The site on this target, a DUF1476 domain-containing protein from Rhizobiaceae, posed a problem of mixed chemistry. Its helices present valines, alanines and a phenylalanine among lysines, arginines and glutamates, so a binder had to cover nonpolar surface while accommodating the charges beside it. All structures and outcomes described here were predicted by computation, and none was checked by experiment.

The target sequence was: MTALKKRAQALENQFARQAEIQFKARVRGSKMVGRWAAYTMGLDDVEAYARTVAVKQVVEPHRLLEQLRQDFSSAGVAVSDADIDSRIHQFIEQATDEIFAGQ

The starting binder, a nanobody, was: QVQLVESGGGLVQAGGSLRLSCVVSGSYDLDVVFGWYRQAPGKQRELVAAILSEGATNYVDSVKGRFTISKDNAKKTVYLQMNSLKPEDTADYFCNLDYVFTNEPDVWGQGTQVTVSS

Predicted complex (target, then binder):
């Protein structure tokens, strides 16, 4: 295998590894989002709610913000879309850092 | 401790179907994600499909409509039904258990080879 071919393969492996980490980070980060939302709404079973948020991230990640907005509204808690979006990005970034550090 | 054993791989012509099985032994928390990953020669492992313990599923775009992940809790088995197979689906396929809600390492199977010929 030539040096150029080895370099190209290493770059492909790096991209594939990063994609795996991004999926895992989104799922783990969504549980952190769920815990934050459950505490903010004052829910009794924080972990059960966080599980529902992680399920949404797996099934319909593009609707995660919509679900959180609806749940906050139903609980009578005012949280803006901008604040929800900021928390989602914050916790996904935190989850990414944890996966890199723990790996 | 949990172990995963894949089976069902083989050689199949393009357009054909295979069903992969992943038998789960041991005890695990209800808060896990089962996944099928694949790795082509010289490439990094990539996610194909995921299923939560409650049955919710997710797929990468390249397999949507062709692959179905499912599970049988009584048999402790996770399946990947692969239809309309293409040569680019050729890879080693691995079952994975991810402890999403803890910092425990993922559990991986040994893999089963799928080869799709033209």
């Amino acid at each position: 295998m030539t040096a150029l071919k080895k370099r190209a393969q290493a770059l492909e492996n790096q991209f594939a590894r990063q994609a795996e980490i991004q999926f895992k980070a989104r799922v783990r980060g969504s549980k952190m989002v769920g815990r934050w939302a459950a505490y903010t709404m004052g829910l009794d079973d924080v972990e059960a709610y966080a599980r529902t948020v992680a399920v949404k991230q797996v099934v319909e990640p593009h609707r995660l913000l919509e679900q959180l907005r609806q749940d906050f509204s139903s609980a009578g808690v005012a949280v803006s879309d901008a604040d929800i979006d900021s928390r989602i990005h914050q916790f996904i970034e935190q989850a990414t850092d944890e996966i890199f550090a723990g790996q | 401790q949990v172990q995963l054993v894949e089976s069902g791989g083989g050689l199949v012509q393009a357009g054909g179907s295979l069903r992969l099985s992943c038998v789960v032994s041991g005890s695990y928390d209800l808060d896990v994600v089962f996944g099928w990953y694949r790795q082509a020669p010289g490439k990094q492992r990539e996610l194909v499909a995921a299923i939560l313990s409650e049955g919710a599923t997710n797929y990468v775009d390249s397999v949507k409509g062709r692959f179905t992940i499912s599970k049988d809790n009584a048999k402790k088995t996770v399946y990947l039904q692969m239809n309309s197979l293409k040569p680019e689906d050729t890879a080693d396929y691995f079952c994975n258990l991810d402890y999403v809600f803890t910092n425990e390492p993922d559990v991986w199977g040994q893999g089963t080879q799928v080869t799709v010929s033209s």

Numbering runs sequentially along each chain and follows no antibody scheme. Each mutant was built on the current lead, initially the starting design, and compared with it.

Swapping the binder's Tyr99 to Arg left predicted affinity about the same. Neither side chain at this CDR3 position kept a steady contact with the target, so the new charge had no evident partner. The swap was dropped.

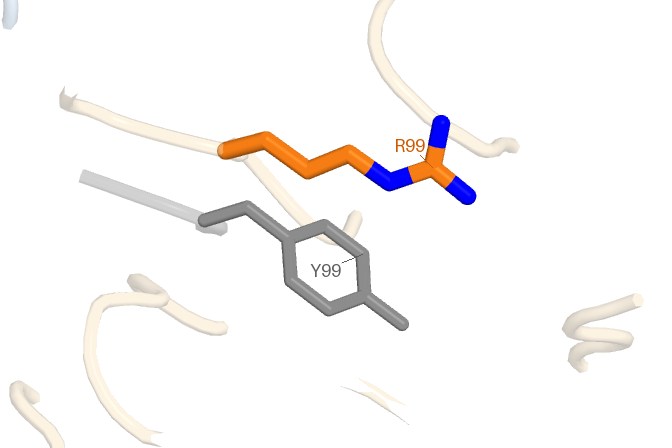
Tyr99 to Arg, with no target residue near enough to draw; close-ups show the old side chain in gray, the new in orange and target residues in blue. The close-ups each come from a single predicted structure, whose polar contacts are dashed; the text counts only contacts that most of the models share.

A mutant combining Asp31 to Arg in CDR1 with Asn58 to Gly in CDR2 ranked lower. Asp31 had formed a salt bridge with the target's Arg51, while Asn58 had rested against the target's Val58 and hydrogen-bonded to its backbone. The mutant could not be placed reliably. Setting one arginine near another and removing the side chain at 58 were both plausible causes, and they could not be separated.

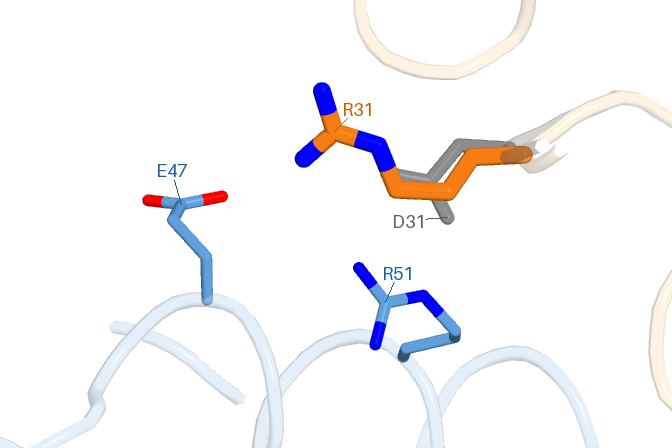
Asp31 to Arg, laid onto the earlier design's pose, with target Glu47 and Arg51.

The predicted effect of Val32 to Thr, in CDR1, was neutral. The valine had made no lasting contact, and the similarly sized but more polar threonine only grazed the target's Lys31. The binder's Val100 also gained contact with that lysine, without apparent benefit, and the current lead stayed.

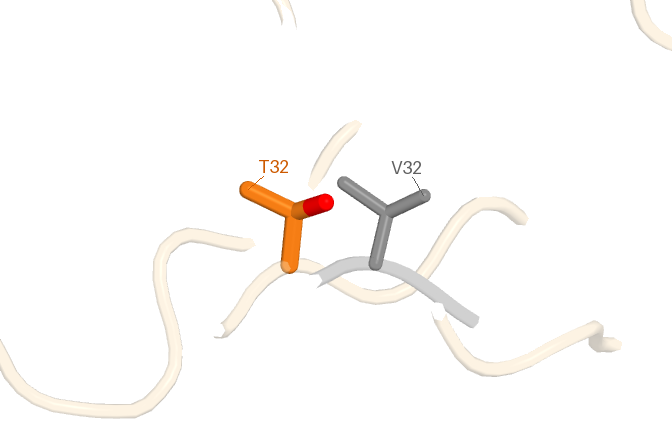
Val32 to Thr, with no target residue close enough to be drawn.

With Asn58 to Tyr, the binder was predicted to bind more tightly. It gave up the asparagine's hydrogen bond and packing at the target's Val58, and the tyrosine lay against the target's Phe23 instead. Two aromatic rings can bury a broad nonpolar surface, which probably outweighed the lost polar contact. This mutant became the current lead.

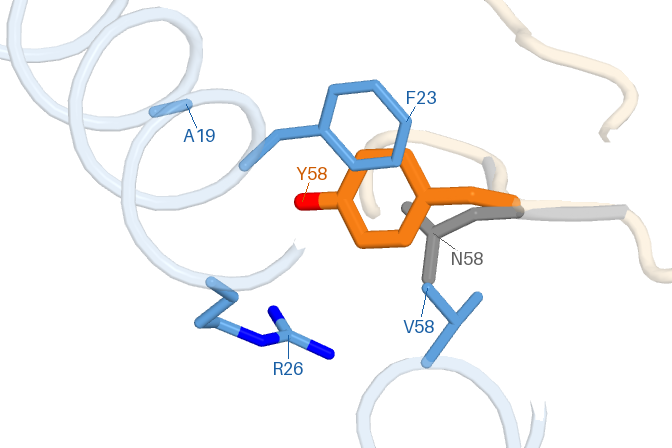
Asn58 to Tyr, with the old binder laid onto the new pose, beside target Ala19, Phe23, Arg26 and Val58.

Val100 to Ile, in CDR3, ranked level with the current lead. Like valine, isoleucine packed against the target's Val27 and Arg28, and its backbone added a hydrogen bond to Arg28. The slightly larger side chain was tolerated, but the extra bond brought no clear gain, so the swap was set aside.

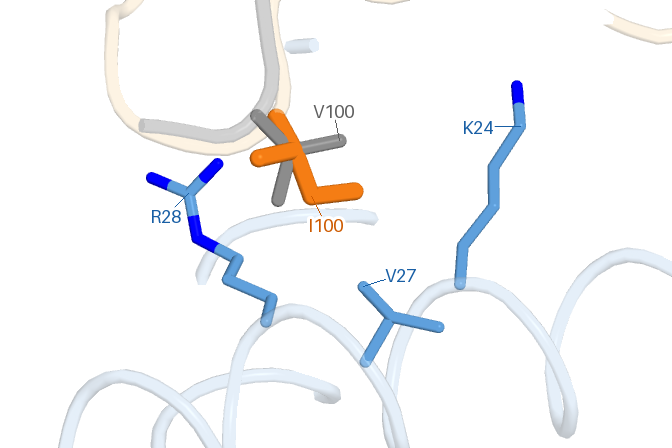
Val100 to Ile near target Lys24, Val27 and Arg28.

Predicted affinity decreased sharply when Asp31 to Leu was paired with Tyr58 to Asp. No dependable pose emerged. Leucine could not reproduce Asp31's salt bridge to the target's Arg51, and aspartate put a small charged group where a ring had covered the target's Phe23. Either loss could have contributed.

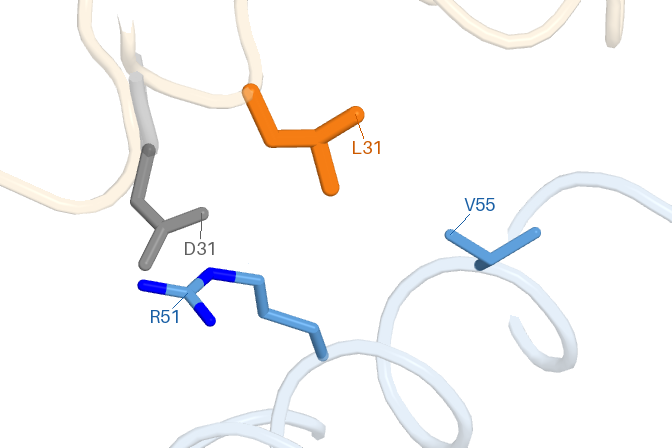
Asp31 to Leu with target Arg51 and Val55.

Tyr58 to Gly, made alone, gave a far poorer predicted binder. With no side chain left to meet the target's Phe23, the model found no convincing arrangement of the complex. This suggested that the ring helped anchor the nanobody, although glycine's backbone flexibility may also have mattered.

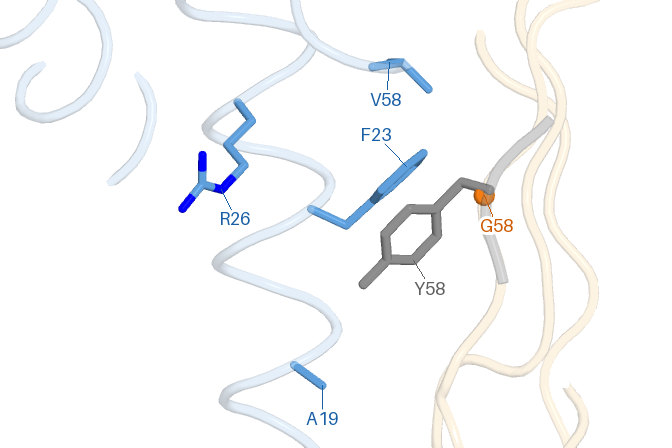
Tyr58 to Gly with target Ala19, Phe23, Arg26 and Val58.

The two CDR2 swaps Ala56 to Ser and Tyr58 to Lys together ranked much lower. The original residues had packed against the target's Val55 and Phe23, respectively, and the mutant's pose was uncertain. Both swaps brought polar groups to nonpolar contacts, a likely cost that this mutant could not apportion between them.

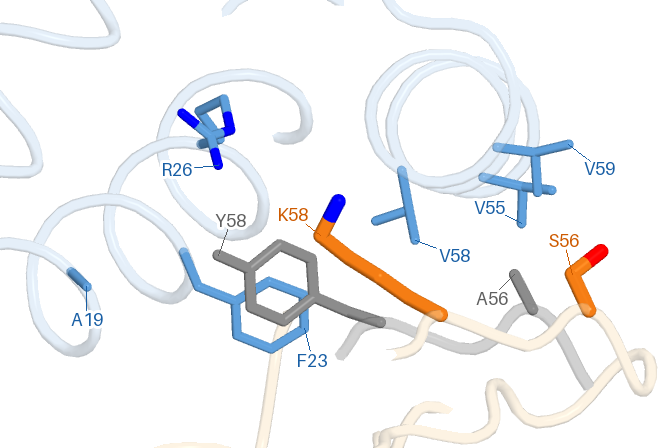
Tyr58 to Lys and Ala56 to Ser, with target residues including Phe23, Val55, Val58 and Val59.

After Tyr58 to Leu, the nanobody was predicted to bind more weakly. Leucine still packed against the target's Phe23, so a nonpolar side chain was enough to preserve the contact. Its smaller, branched shape presumably matched the phenylalanine less well than a flat ring did.

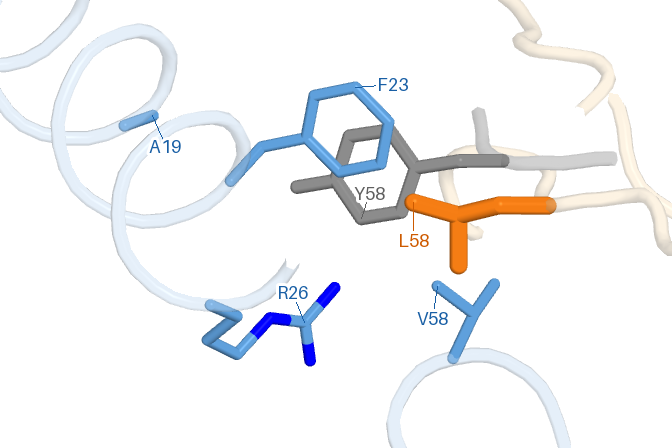
Tyr58 to Leu with target Ala19, Phe23, Arg26 and Val58.

Tyr58 to Phe made no appreciable difference to predicted affinity. Phenylalanine kept the contact with the target's Phe23 while lacking only the hydroxyl, which pointed to the ring as the useful part of tyrosine. The current lead retained Tyr58.

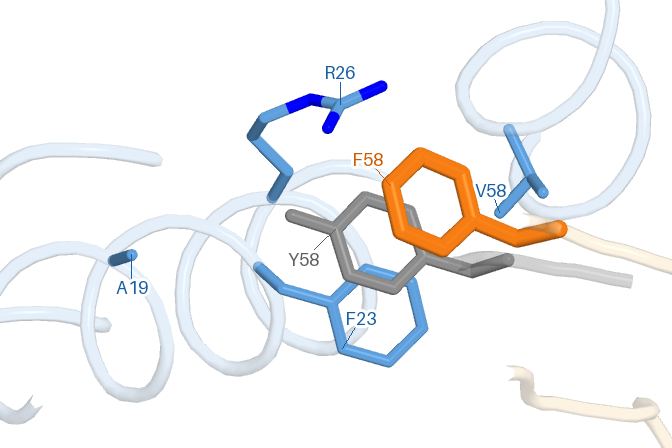
Tyr58 to Phe with target Ala19, Phe23, Arg26 and Val58.

For Ala50 to Met with Ser53 to Thr, both in CDR2, the predicted effect was negative. Alanine had touched only the target's Phe23, whereas methionine also reached Glu20 and Lys24. Threonine lost the serine's faint contact with the target's Arg51. Elsewhere, the binder's Val100 and Phe101 gained packing on Lys24 and Val27, but its Val33, Leu52 and Ala56 lost their respective contacts with the target's Phe23, Ala54 and Val55. The longer methionine may have displaced the binder, though neither swap was tested alone.

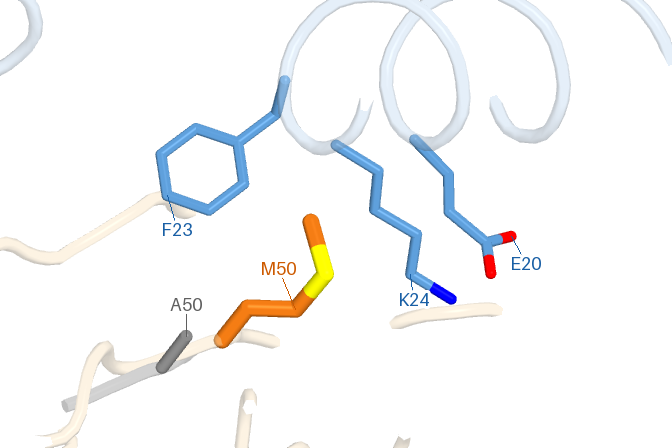
Ala50 to Met with target Glu20, Phe23 and Lys24.

Tyr58 to Arg ranked lower. The tyrosine's packing on the target's Phe23 gave way to a complex with no well-defined pose. Arginine can stack on aromatic rings, but here a flexible, charged side chain appeared to be a poor substitute, perhaps in part because the target's Arg26 lay nearby.

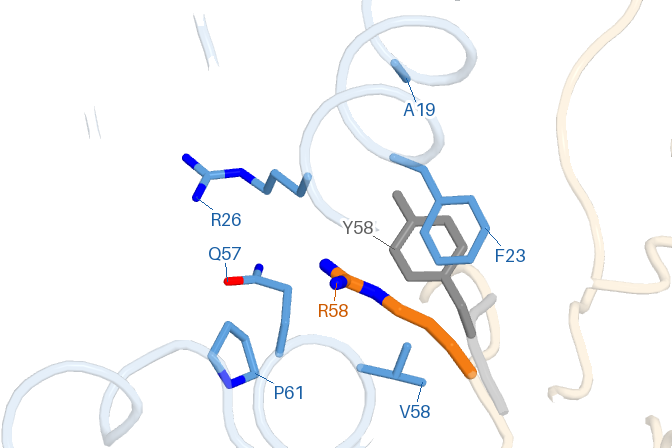
Tyr58 to Arg with target residues including Ala19, Phe23, Arg26 and Val58.

Combining Ala50 to Phe with Val100 to Tyr produced a much poorer predicted binder. The alanine had fitted against the target's Phe23 and the valine against its Val27 and Arg28; with rings at both positions, the binding mode was unresolved. Crowding was a reasonable explanation, but it could not be assigned to either position.

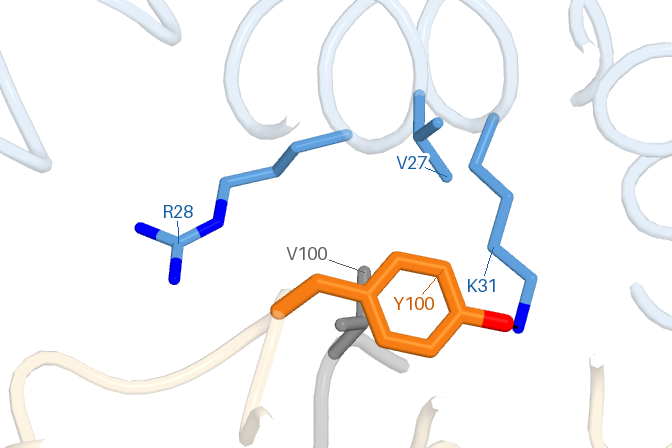
Val100 to Tyr with target Val27, Arg28 and Lys31.

Ala56 to Ser, this time alone, decreased predicted affinity. Serine still touched the target's Val55, but the binder's Leu52 lost its packing on the target's Ala54, and its Glu54 lost a salt bridge to Arg51. A hydroxyl facing nonpolar surface may have shifted CDR2 enough to disturb these neighboring contacts.

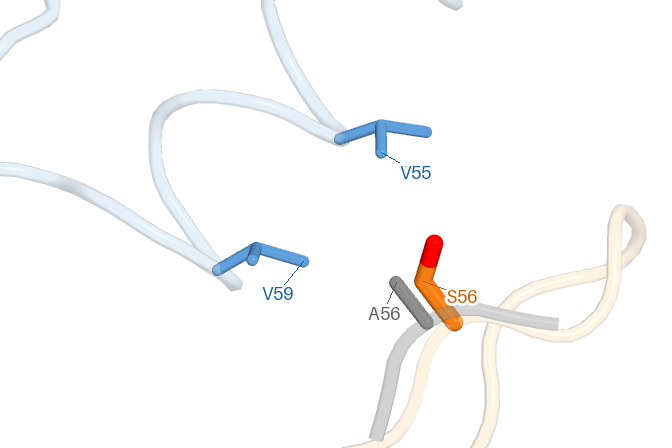
Ala56 to Ser with target Val55 and Val59.

A CDR3 mutant carrying Val100 to Ile and Asn103 to Gly ranked higher. Ile100 packed against the target's Lys24 and Val27, where valine had met Val27 and Arg28, and hydrogen-bonded to Arg28 through its backbone. Position 103 only brushed Arg28 before and after. The binder's Phe101 gained packing on Val27 and Arg28, and its framework Tyr37 gained a hydrogen bond to Lys24. Since isoleucine alone had been neutral, the gain seemed to need the glycine, by itself or in combination, perhaps because it let the loop settle differently. Both swaps entered the current lead.

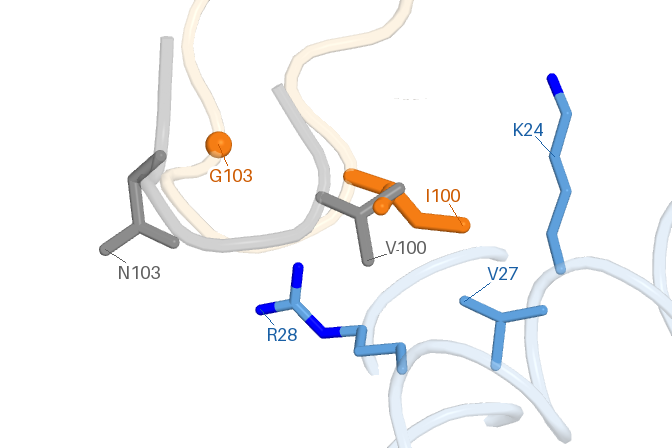
Val100 to Ile and Asn103 to Gly with target Lys24, Val27 and Arg28.

With Asp98 to Trp, also in CDR3, predicted affinity increased greatly. The aspartate had formed a salt bridge with the target's Lys24; tryptophan instead packed against Lys24 and reached the target's Val27 and Ile99. The binder's Ile100 and Phe101 gained contacts with the target's Lys31 and Arg35, respectively. Lost were the binder's Asp31 salt bridge to Arg51, its Tyr37 hydrogen bond to Lys24 and its Leu52 packing on Val55. Burying the large indole against nonpolar residues and the lysine's hydrocarbon stem probably more than repaid those losses. The swap was kept.

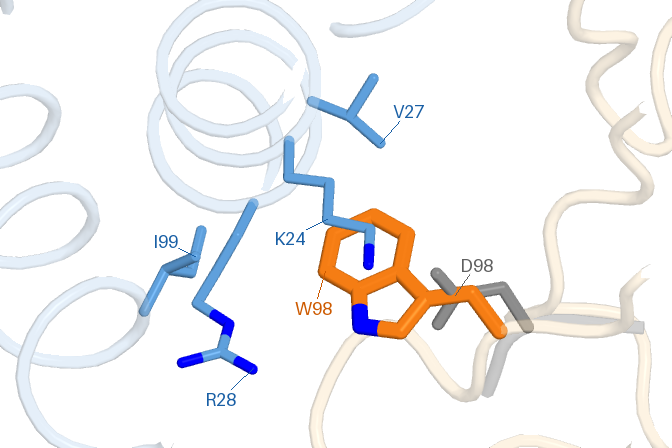
Asp98 to Trp with target Lys24, Val27, Arg28 and Ile99.

That mutant was the best design overall, carrying Asn58 to Tyr, Asp98 to Trp, Val100 to Ile and Asn103 to Gly. It ranked far higher than the start, and its interface was modelled with confidence.

Its sequence was: QVQLVESGGGLVQAGGSLRLSCVVSGSYDLDVVFGWYRQAPGKQRELVAAILSEGATYYVDSVKGRFTISKDNAKKTVYLQMNSLKPEDTADYFCNLWYIFTGEPDVWGQGTQVTVSS

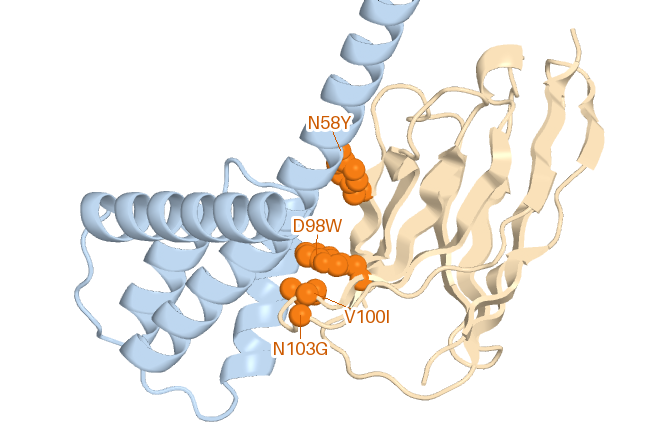
The whole final complex, with the target in pale blue, the binder in pale orange and the side chains that differ from the start as orange spheres.

The predictions favored a binder that covered two nonpolar patches. At the target's Phe23, they preferred an aromatic ring at binder position 58, either Tyr or Phe, with Val33, Leu47, Ala50 and Leu52 completing the packing. At the target's Lys24, Val27 and Ile99, they preferred Trp at binder position 98 to a salt-bridging Asp. Beside it, the binder's Ile100 and Phe101 covered the helix from Val27 to Arg35, in a loop that benefited from Gly103 together with Ile100. Salt bridges bordered these patches, joining the binder's Glu54, Asp106, Asp31 and Lys43 to the target's Arg51, Lys24, Lys31 and Glu12, respectively, although their individual value was not isolated.

The predictions disfavored Gly, Leu or a charged side chain at binder position 58, and a hydroxyl at 56, where alanine suited the target's Val55. Bulk at binder position 50 was also suspect, though it was only tried in paired swaps, and the swaps at binder positions 32 and 99, which made little or no contact, offered no predicted gain.